# Mutating a nanobody against Rpo6

The target is DNA-directed RNA polymerase subunit Rpo6 from Nitrososphaerota.

Target sequence: MNKEENKEEFKIEVGPSKLTRFERAKIIGSRSLQISLGAPAFIKIPKDINDPIHVAIKELAAGSVPLSIRRAYPNGKSQNIPIEKLL

Starting nanobody, numbered sequentially along the chain: EVQLVESGGGLVQAGGSLRLSCAASGFTVSDFLMDWYRQAPGKQRVVVASILFDGATYYSNSVKGRFTISRDNAKNTVYLQMNSLKPEDTAVYYCAALGRDPRLGRILEYWGQGTQVTVSS

The two are predicted to dock like this:
Amino acid sequence: MNKEENKEEFKIEVGPSKLTRFERAKIIGSRSLQISLGAPAFIKIPKDINDPIHVAIKELAAGSVPLSIRRAYPNGKSQNIPIEKLL
Amino acid sequence: EVQLVESGGGLVQAGGSLRLSCAASGFTVSDFLMDWYRQAPGKQRVVVASILFDGATYYSNSVKGRFTISRDNAKNTVYLQMNSLKPEDTAVYYCAALGRDPRLGRILEYWGQGTQVTVSS
């Protein structure tokens, strides 16, 4: 399969077109922990935000989390989906 | 034109309750992260409550259990119910919205003008 044929349009083939509540909670939990341990944020953080959970929430709302989630069906079909495509 | 208009501030006795409203126009509140911030005299502005697109809510530790953020999509309005108010809750309270412009991919951030809440002892 030619990797380059699909660079410009991403199709969600596994699961719904938006993040599930479970996926959202896992993303926020994971990012907030990384931030609390010293990871740099992917947004500009004004001094008035000092809660890692809220930084993670703002990252997600801004579409600035450069991570993917993996979804899989029981039959083995799977897809890695950039989070920004599910917002 | 986008506007966020806060209302419901005022003077209240310690232990009392107050409900703030944030009426939005020019965008749909359920498409944005909606926050309440506050700024006490001489202090940095800080977030106290947030409601996400799917209705999930988050609170700072200083207000958790006393404040409730909610949203009425039919009125395009976000609320902050403030119970068991303390003098340290005295601040200007701001409504803010964060989202993305789907056409340009830009971050959209809107702020209200603020409403004063004063809690007397």

Every effect below comes from comparing predicted interfaces, so structures and outcomes alike are computed, not measured.

## Trial 1: Leu52 to Glu

The binder's Leu52, in CDR2, rests against target Arg24 and Ile57. Is the Glu variant worse at binding than the starting design? Yes, it is predicted to be worse.

No reliable pose emerges. A charged side chain probably suits the greasy surface of target Ile57 poorly.

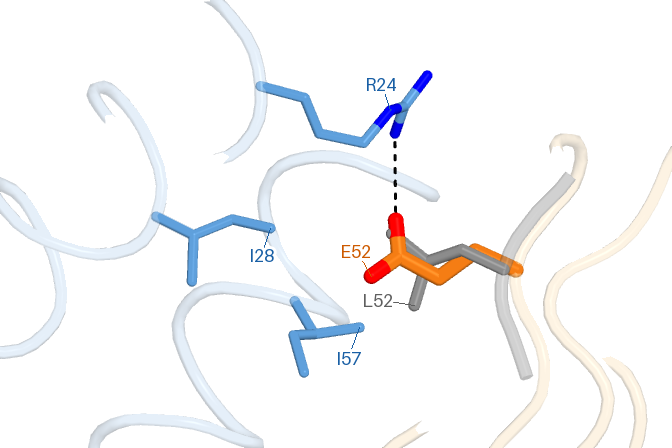
Leu52 to Glu, with the old side chain gray, the new one orange, and target Arg24, Ile28 and Ile57 blue. Here and below, any dashes link polar atoms that lie close in one sampled model; a bond that most other predictions lack is treated as absent in the text.

## Trial 2: Phe53 to Lys

Next door, binder Phe53 contacts target Arg24 and Ala61. Does Lys weaken or strengthen the association? It strengthens the predicted association, and this variant becomes the current lead.

The lysine only grazes target Leu87, so the contacts don't explain the gain.

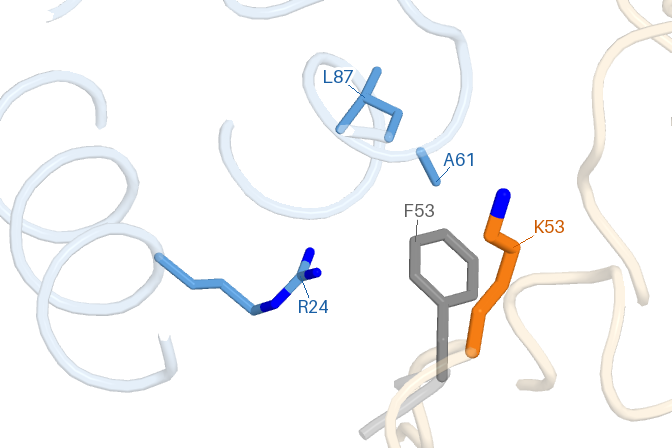
Phe53 to Lys, with target Arg24, Ala61 and Leu87.

## Trial 3: Leu33 to Thr

In CDR1, Leu33 lies against target Ile57, Lys58 and Ala61, all helical residues. True or false: the Thr variant would outperform the current lead. False, it is expected to underperform.

Threonine just brushes target Ile57 and Ala61, and binder Asp35 and Ser50 lose their hydrogen bonds to target His54. It seems too short to fill the space.

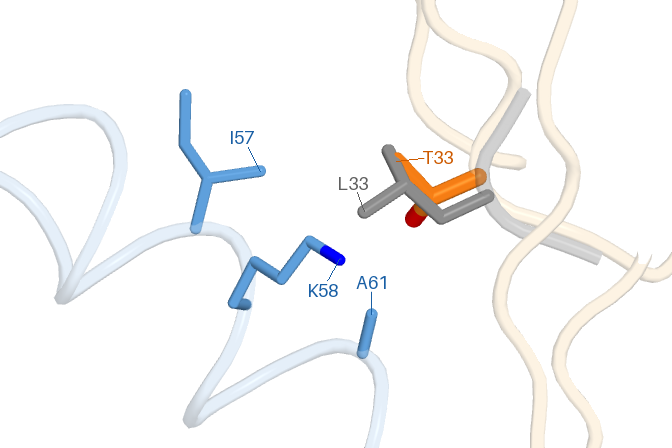
Leu33 to Thr, with target Ile57, Lys58 and Ala61.

## Trial 4: Leu52 to Phe and Ala56 to Phe

In CDR2, Leu52 touches target Arg24 and Ile57, while Ala56 has no lasting contact. Is putting Phe at both likely to hurt the interaction? Yes, the prediction is that it hurts.

Binder Phe52 keeps the leucine's partners and Phe56 reaches target Arg24. Framework Tyr37 and Gln44 gain hydrogen bonds to target His54 and Asn50, respectively. None of this accounts for the decline.

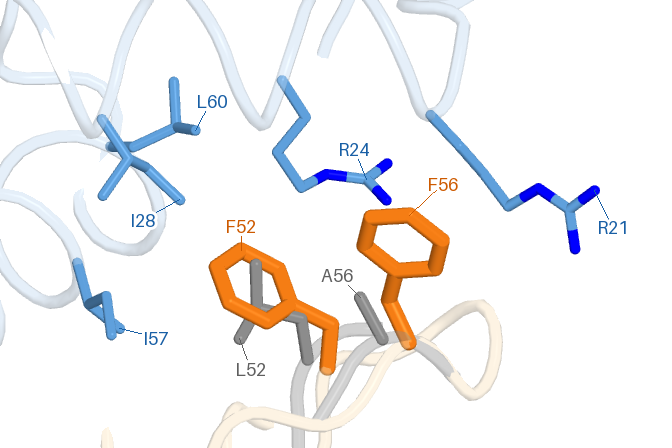
Leu52 to Phe and Ala56 to Phe, with target Arg24, Ile57 and Leu60.

## Trial 5: Tyr58 to Asp

Tyr58 in CDR2 covers target Ile28, Ile53 and Ile57. Would you expect Asp to help the binder engage? No, it is predicted to hinder engagement.

Of those contacts only Ile57 survives, and the new carboxylate sits near target Asp51. Lost packing and charge repulsion probably both contribute.

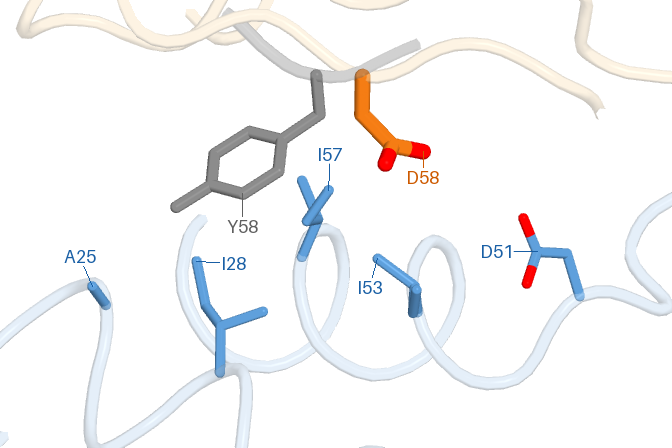
Tyr58 to Asp, with target Ile28, Asp51, Ile53 and Ile57.

## Trial 6: Ala56 to Phe

Binder Ala56 has no stable partner on the target. Does mutating it alone to Phe reduce binding? No, predicted binding increases, and Phe56 joins Lys53 in the current lead.

The ring leans on target Arg24, plausibly because aromatic faces pair well with arginine. Binder Tyr37 also meets target His54, and binder Tyr58 hydrogen-bonds to target Asp51. This points to Phe52 as the liability in trial 4.

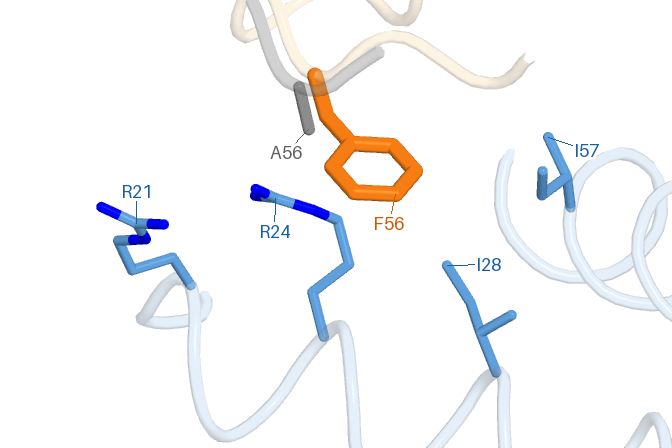
Ala56 to Phe, with target Arg21, Arg24, Ile28 and Ile57.

## Trial 7: Asp54 to Glu

Asp54 in CDR2 forms a salt bridge with target Arg24. Is the Glu variant worse at binding than the current lead? Yes, its computed binding is worse.

Both the bridge and the packing persist, so the contacts offer no explanation. The longer side chain may fit less comfortably.

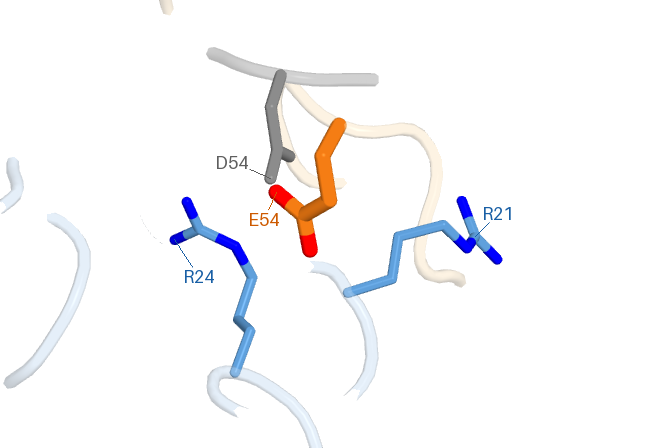
Asp54 to Glu, with target Arg21 and Arg24.

## Trial 8: Asp54 to Phe

Here Phe replaces the same binder aspartate, the partner of target Arg24. Does that weaken or strengthen the association? It greatly weakens the modelled association.

The ring still touches the arginine but cannot form a salt bridge, suggesting that charge matters more here than contact alone.

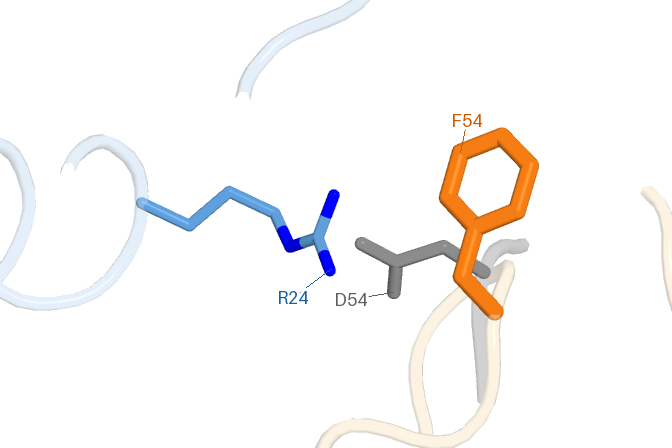
Asp54 to Phe, with target Arg24.

## Trial 9: Leu98 to Asp

Leu98 in CDR3 sits against target Lys58, Ala61 and Ala62. True or false: Asp here would beat the current lead. False, it is predicted to fall far behind.

The aspartate makes a salt bridge with target Lys58 but leaves both alanines, and binder Tyr58 stops packing against target Asp51. The ion pair apparently cannot replace the nonpolar contact.

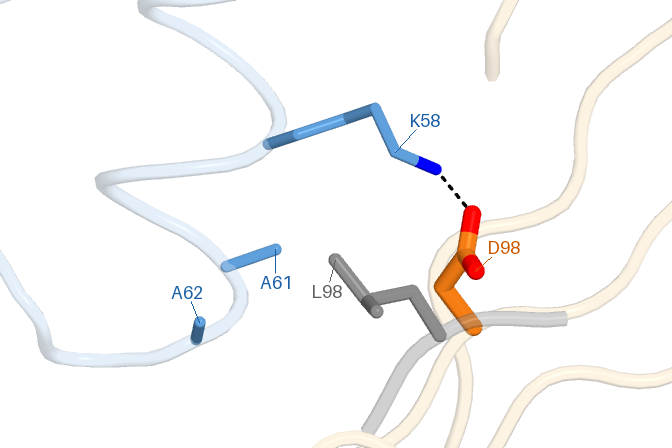
Leu98 to Asp, with target Lys58, Ala61 and Ala62.

## Trial 10: Phe56 to Lys

Binder Phe56 rests on target Arg24. Is Lys likely to hurt the interaction? Yes, and badly, according to the prediction.

The lysine finds no steady partner, and the contacts gained in trial 6 disappear, although binder Asp54 now touches target Arg21. A positive charge is probably unwelcome beside these arginines.

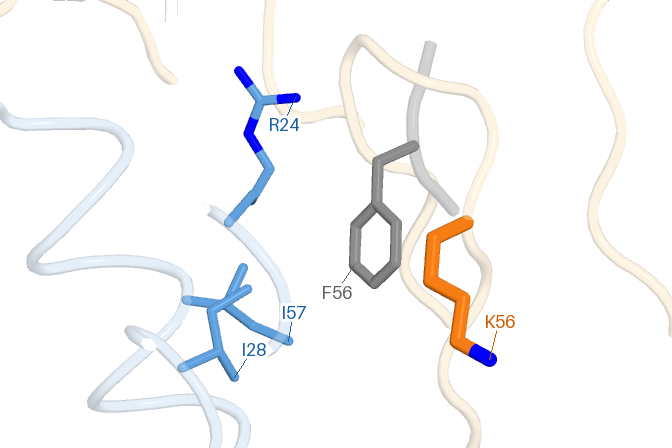
Phe56 to Lys, with target Arg24, Ile28 and Ile57.

## Trial 11: Asp54 to Lys

This mutation reverses the charge of binder Asp54, which pairs with target Arg24. Would you expect it to help engagement? No, it is expected to hinder it severely.

The binder cannot be placed with confidence. Turning an attraction into a repulsion is the likely cause.

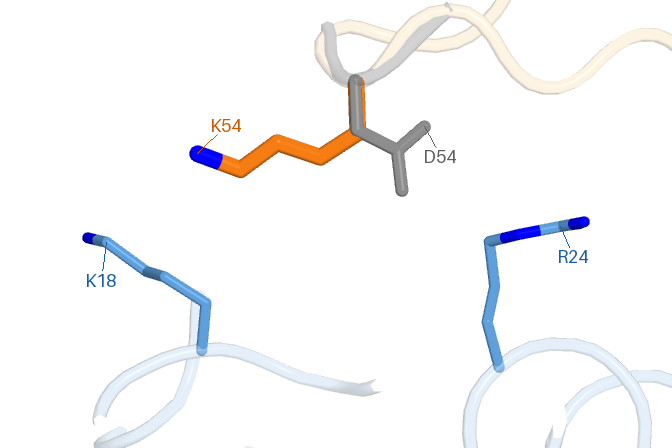
Asp54 to Lys, with target Lys18 and Arg24.

## Trial 12: Lys53 to Arg and Leu98 to Gly

Binder Lys53 skims target Leu87, while binder Leu98 contacts target Lys58, Ala61 and Ala62. Does changing them to Arg and Gly reduce binding? Yes, predicted binding drops sharply.

Neither new residue keeps hold of the target, though binder Arg100 gains a backbone hydrogen bond with target Ala61. Losing the leucine's packing would fit trial 9, but neither mutation is tested alone.

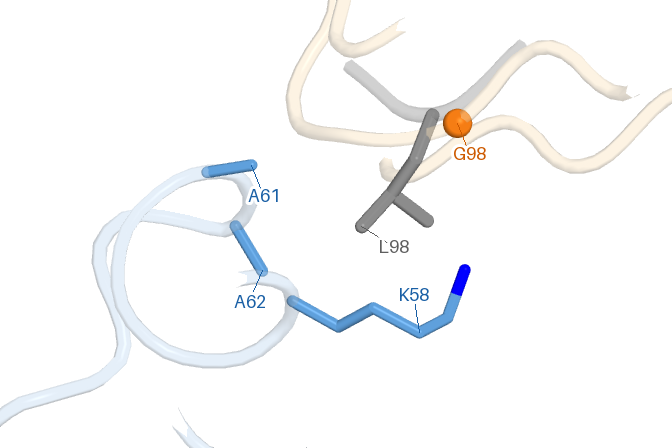
Leu98 to Gly, with target Lys58, Ala61 and Ala62.

## Trial 13: Leu33 to Asp

Binder Leu33 nestles among target Ile57, Lys58 and Ala61. Is the Asp variant worse at binding than the current lead? Yes, far worse in the prediction.

There is no dependable pose to inspect. Together with the threonine result, this suggests the position needs hydrophobic bulk.

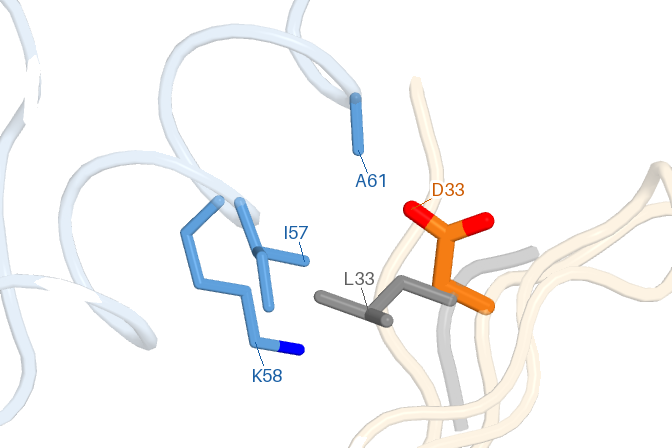
Leu33 to Asp, with target Ile57, Lys58 and Ala61.

## Trial 14: Leu33 to Asp and Asp54 to Trp

Asp again replaces binder Leu33 beside target Ile57, Lys58 and Ala61, while Trp replaces the aspartate paired with target Arg24. Does the combination weaken or strengthen the association? It is computed to weaken it greatly.

The pose is again uncertain. Asp33 was already very costly alone, and tryptophan cannot supply the salt bridge.

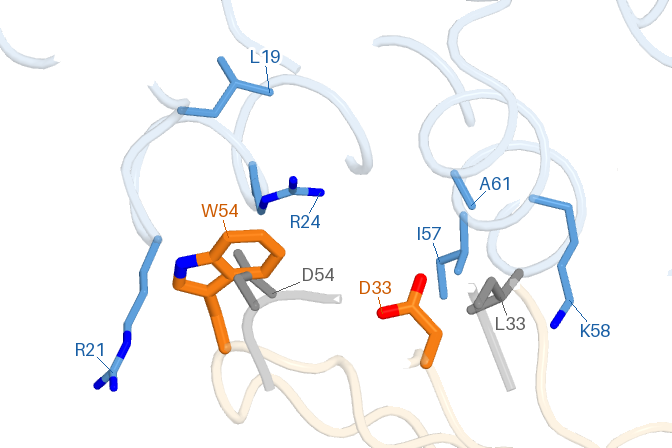
Leu33 to Asp and Asp54 to Trp, with target Arg24, Ile57, Lys58 and Ala61.

## Trial 15: Tyr58 to Lys and Arg100 to Tyr

Binder Tyr58 hydrogen-bonds to target Asp51 and covers target Ile53 and Ile57. Arg100, in CDR3, touches target Ala62. True or false: Lys and Tyr in their places would outperform the current lead. False, the variant is predicted to do much worse.

No convincing complex results. Removing the ring from the isoleucines is a plausible cause, but the two effects can't be separated.

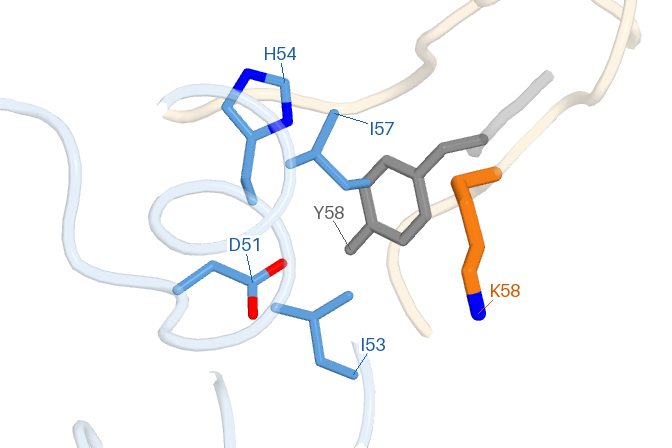
Tyr58 to Lys, with target Asp51, Ile53, His54 and Ile57.

## Trial 16: Asp35 to Leu and Arg100 to His

Asp35 in CDR1 hydrogen-bonds to target His54, and binder Arg100 meets target Ala62. Are Leu and His here likely to hurt the interaction? Yes, the modelled interaction suffers heavily.

The binder's placement is unresolved. Leucine's side chain cannot make that hydrogen bond, though either mutation could be responsible.

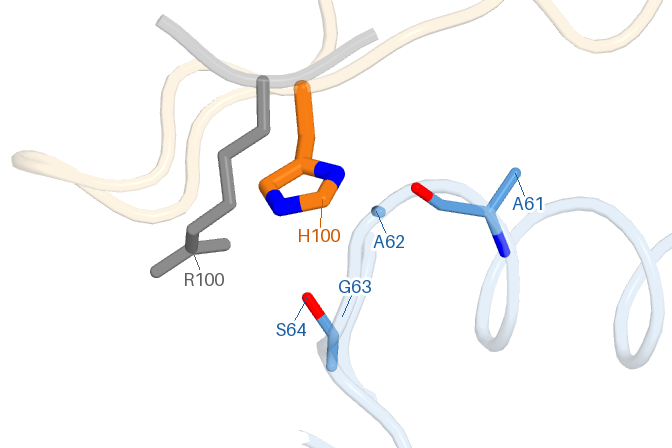
Arg100 to His, with target Ala61, Ala62, Gly63 and Ser64.

## Trial 17: Leu52 to Phe and Lys53 to Phe

In the current lead, Leu52 contacts target Ile57 and Lys53 grazes target Leu87. Would you expect Phe at both to help engagement? Yes, it is predicted to help, and both mutations are carried forward.

Binder Phe52 spans target Arg24, Leu60 and Ala61, Phe53 lies on target Ala61 and Leu87, and Phe56 adds target Ile57. This design differs from the trial 4 variant only in having Phe53 for Lys53, so the neighboring rings seem to work as a pair.

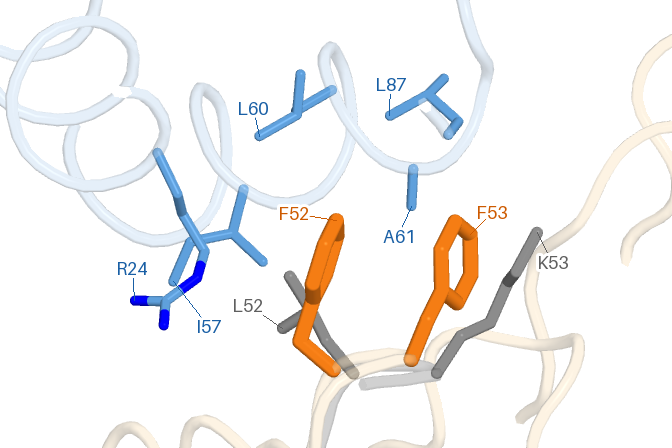
Leu52 to Phe and Lys53 to Phe, with target Arg24, Ile57, Leu60, Ala61 and Leu87.

## Trial 18: Phe56 to Leu and Gly99 to Asp

Binder Phe56 covers target Arg24 and Ile57, while Gly99 in CDR3 just reaches target Ala61. Does swapping in Leu and Asp reduce binding? Yes, predicted binding falls steeply.

Without a trustworthy pose, the cause could be the missing ring, a charged side chain where glycine had none, or both.

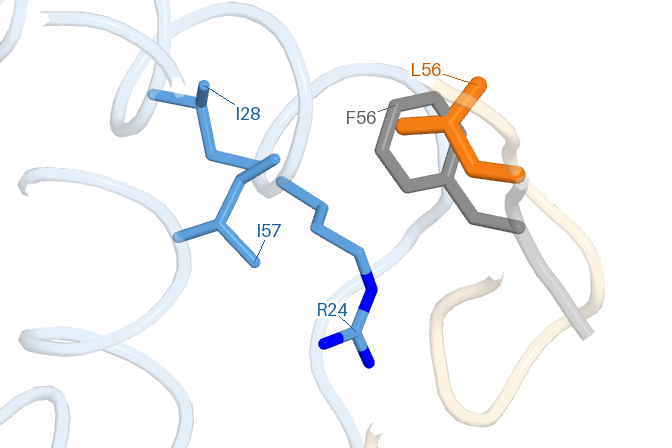
Phe56 to Leu, with target Arg24, Ile28 and Ile57.

## Trial 19: Phe53 to Tyr and Arg100 to Lys

Binder Phe53 contacts target Ala61 and Leu87, and binder Arg100 brushes target Ala62 and Gly63. Is the variant with Tyr and Lys worse at binding than the current lead? Yes, it is expected to be worse.

The tyrosine hydrogen-bonds to the backbone of target Ala61 but leaves target Leu87. The lysine settles on target Ala62, and framework Gln44 gains a hydrogen bond to target Asp48. The lost nonpolar contact may outweigh these additions, though neither mutation is isolated.

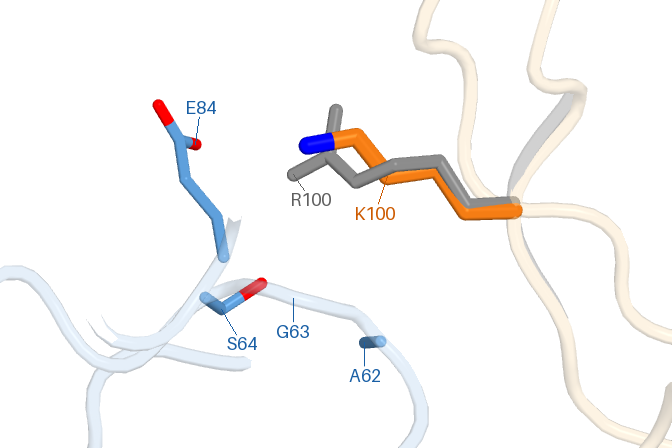
Arg100 to Lys, with target Ala62, Gly63, Ser64 and Glu84.

## Leu52 to Phe and Ala56 to Phe in the whole complex

The best design comes from trial 17 and is predicted to bind far better than the start, with a confidently modelled interface. Position 53 is back to its original Phe, leaving Phe52 and Phe56 as the only differences.

Final sequence: EVQLVESGGGLVQAGGSLRLSCAASGFTVSDFLMDWYRQAPGKQRVVVASIFFDGFTYYSNSVKGRFTISRDNAKNTVYLQMNSLKPEDTAVYYCAALGRDPRLGRILEYWGQGTQVTVSS

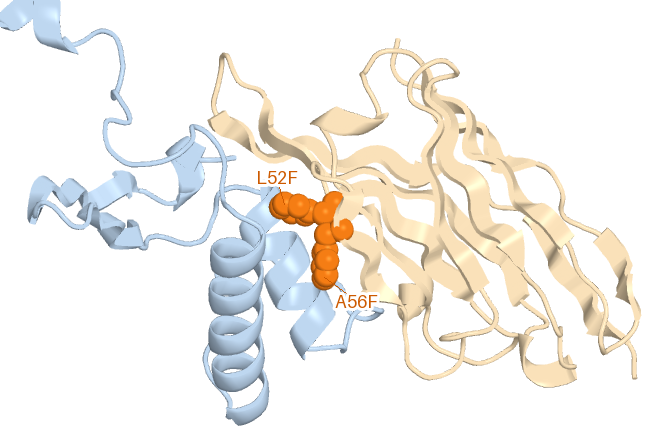
The final complex, with the target pale blue, the binder pale orange, and side chains that differ from the start as orange spheres.

## What Rpo6 wants from a binder

The predictions favor an aromatic CDR2, with Phe52, Phe53 and Phe56 together covering target Arg24, Ile57, Leu60, Ala61 and Leu87. They also favor binder Tyr58 over target Ile53 and Ile57, and leucines at binder positions 33 and 98 against the helix around target Lys58.

Among polar contacts, they prefer Asp at binder position 54 for the salt bridge to target Arg24, where even Glu falls short. The best design also keeps hydrogen bonds from Asp35 and Ser50 to target His54, though neither residue is tested alone.

They argue against small or charged replacements for the binder's packing residues, lysine at positions 54 or 56, and Phe52 beside Lys53. Nor do they reward a new salt bridge or hydrogen bond that comes at the expense of nonpolar contact.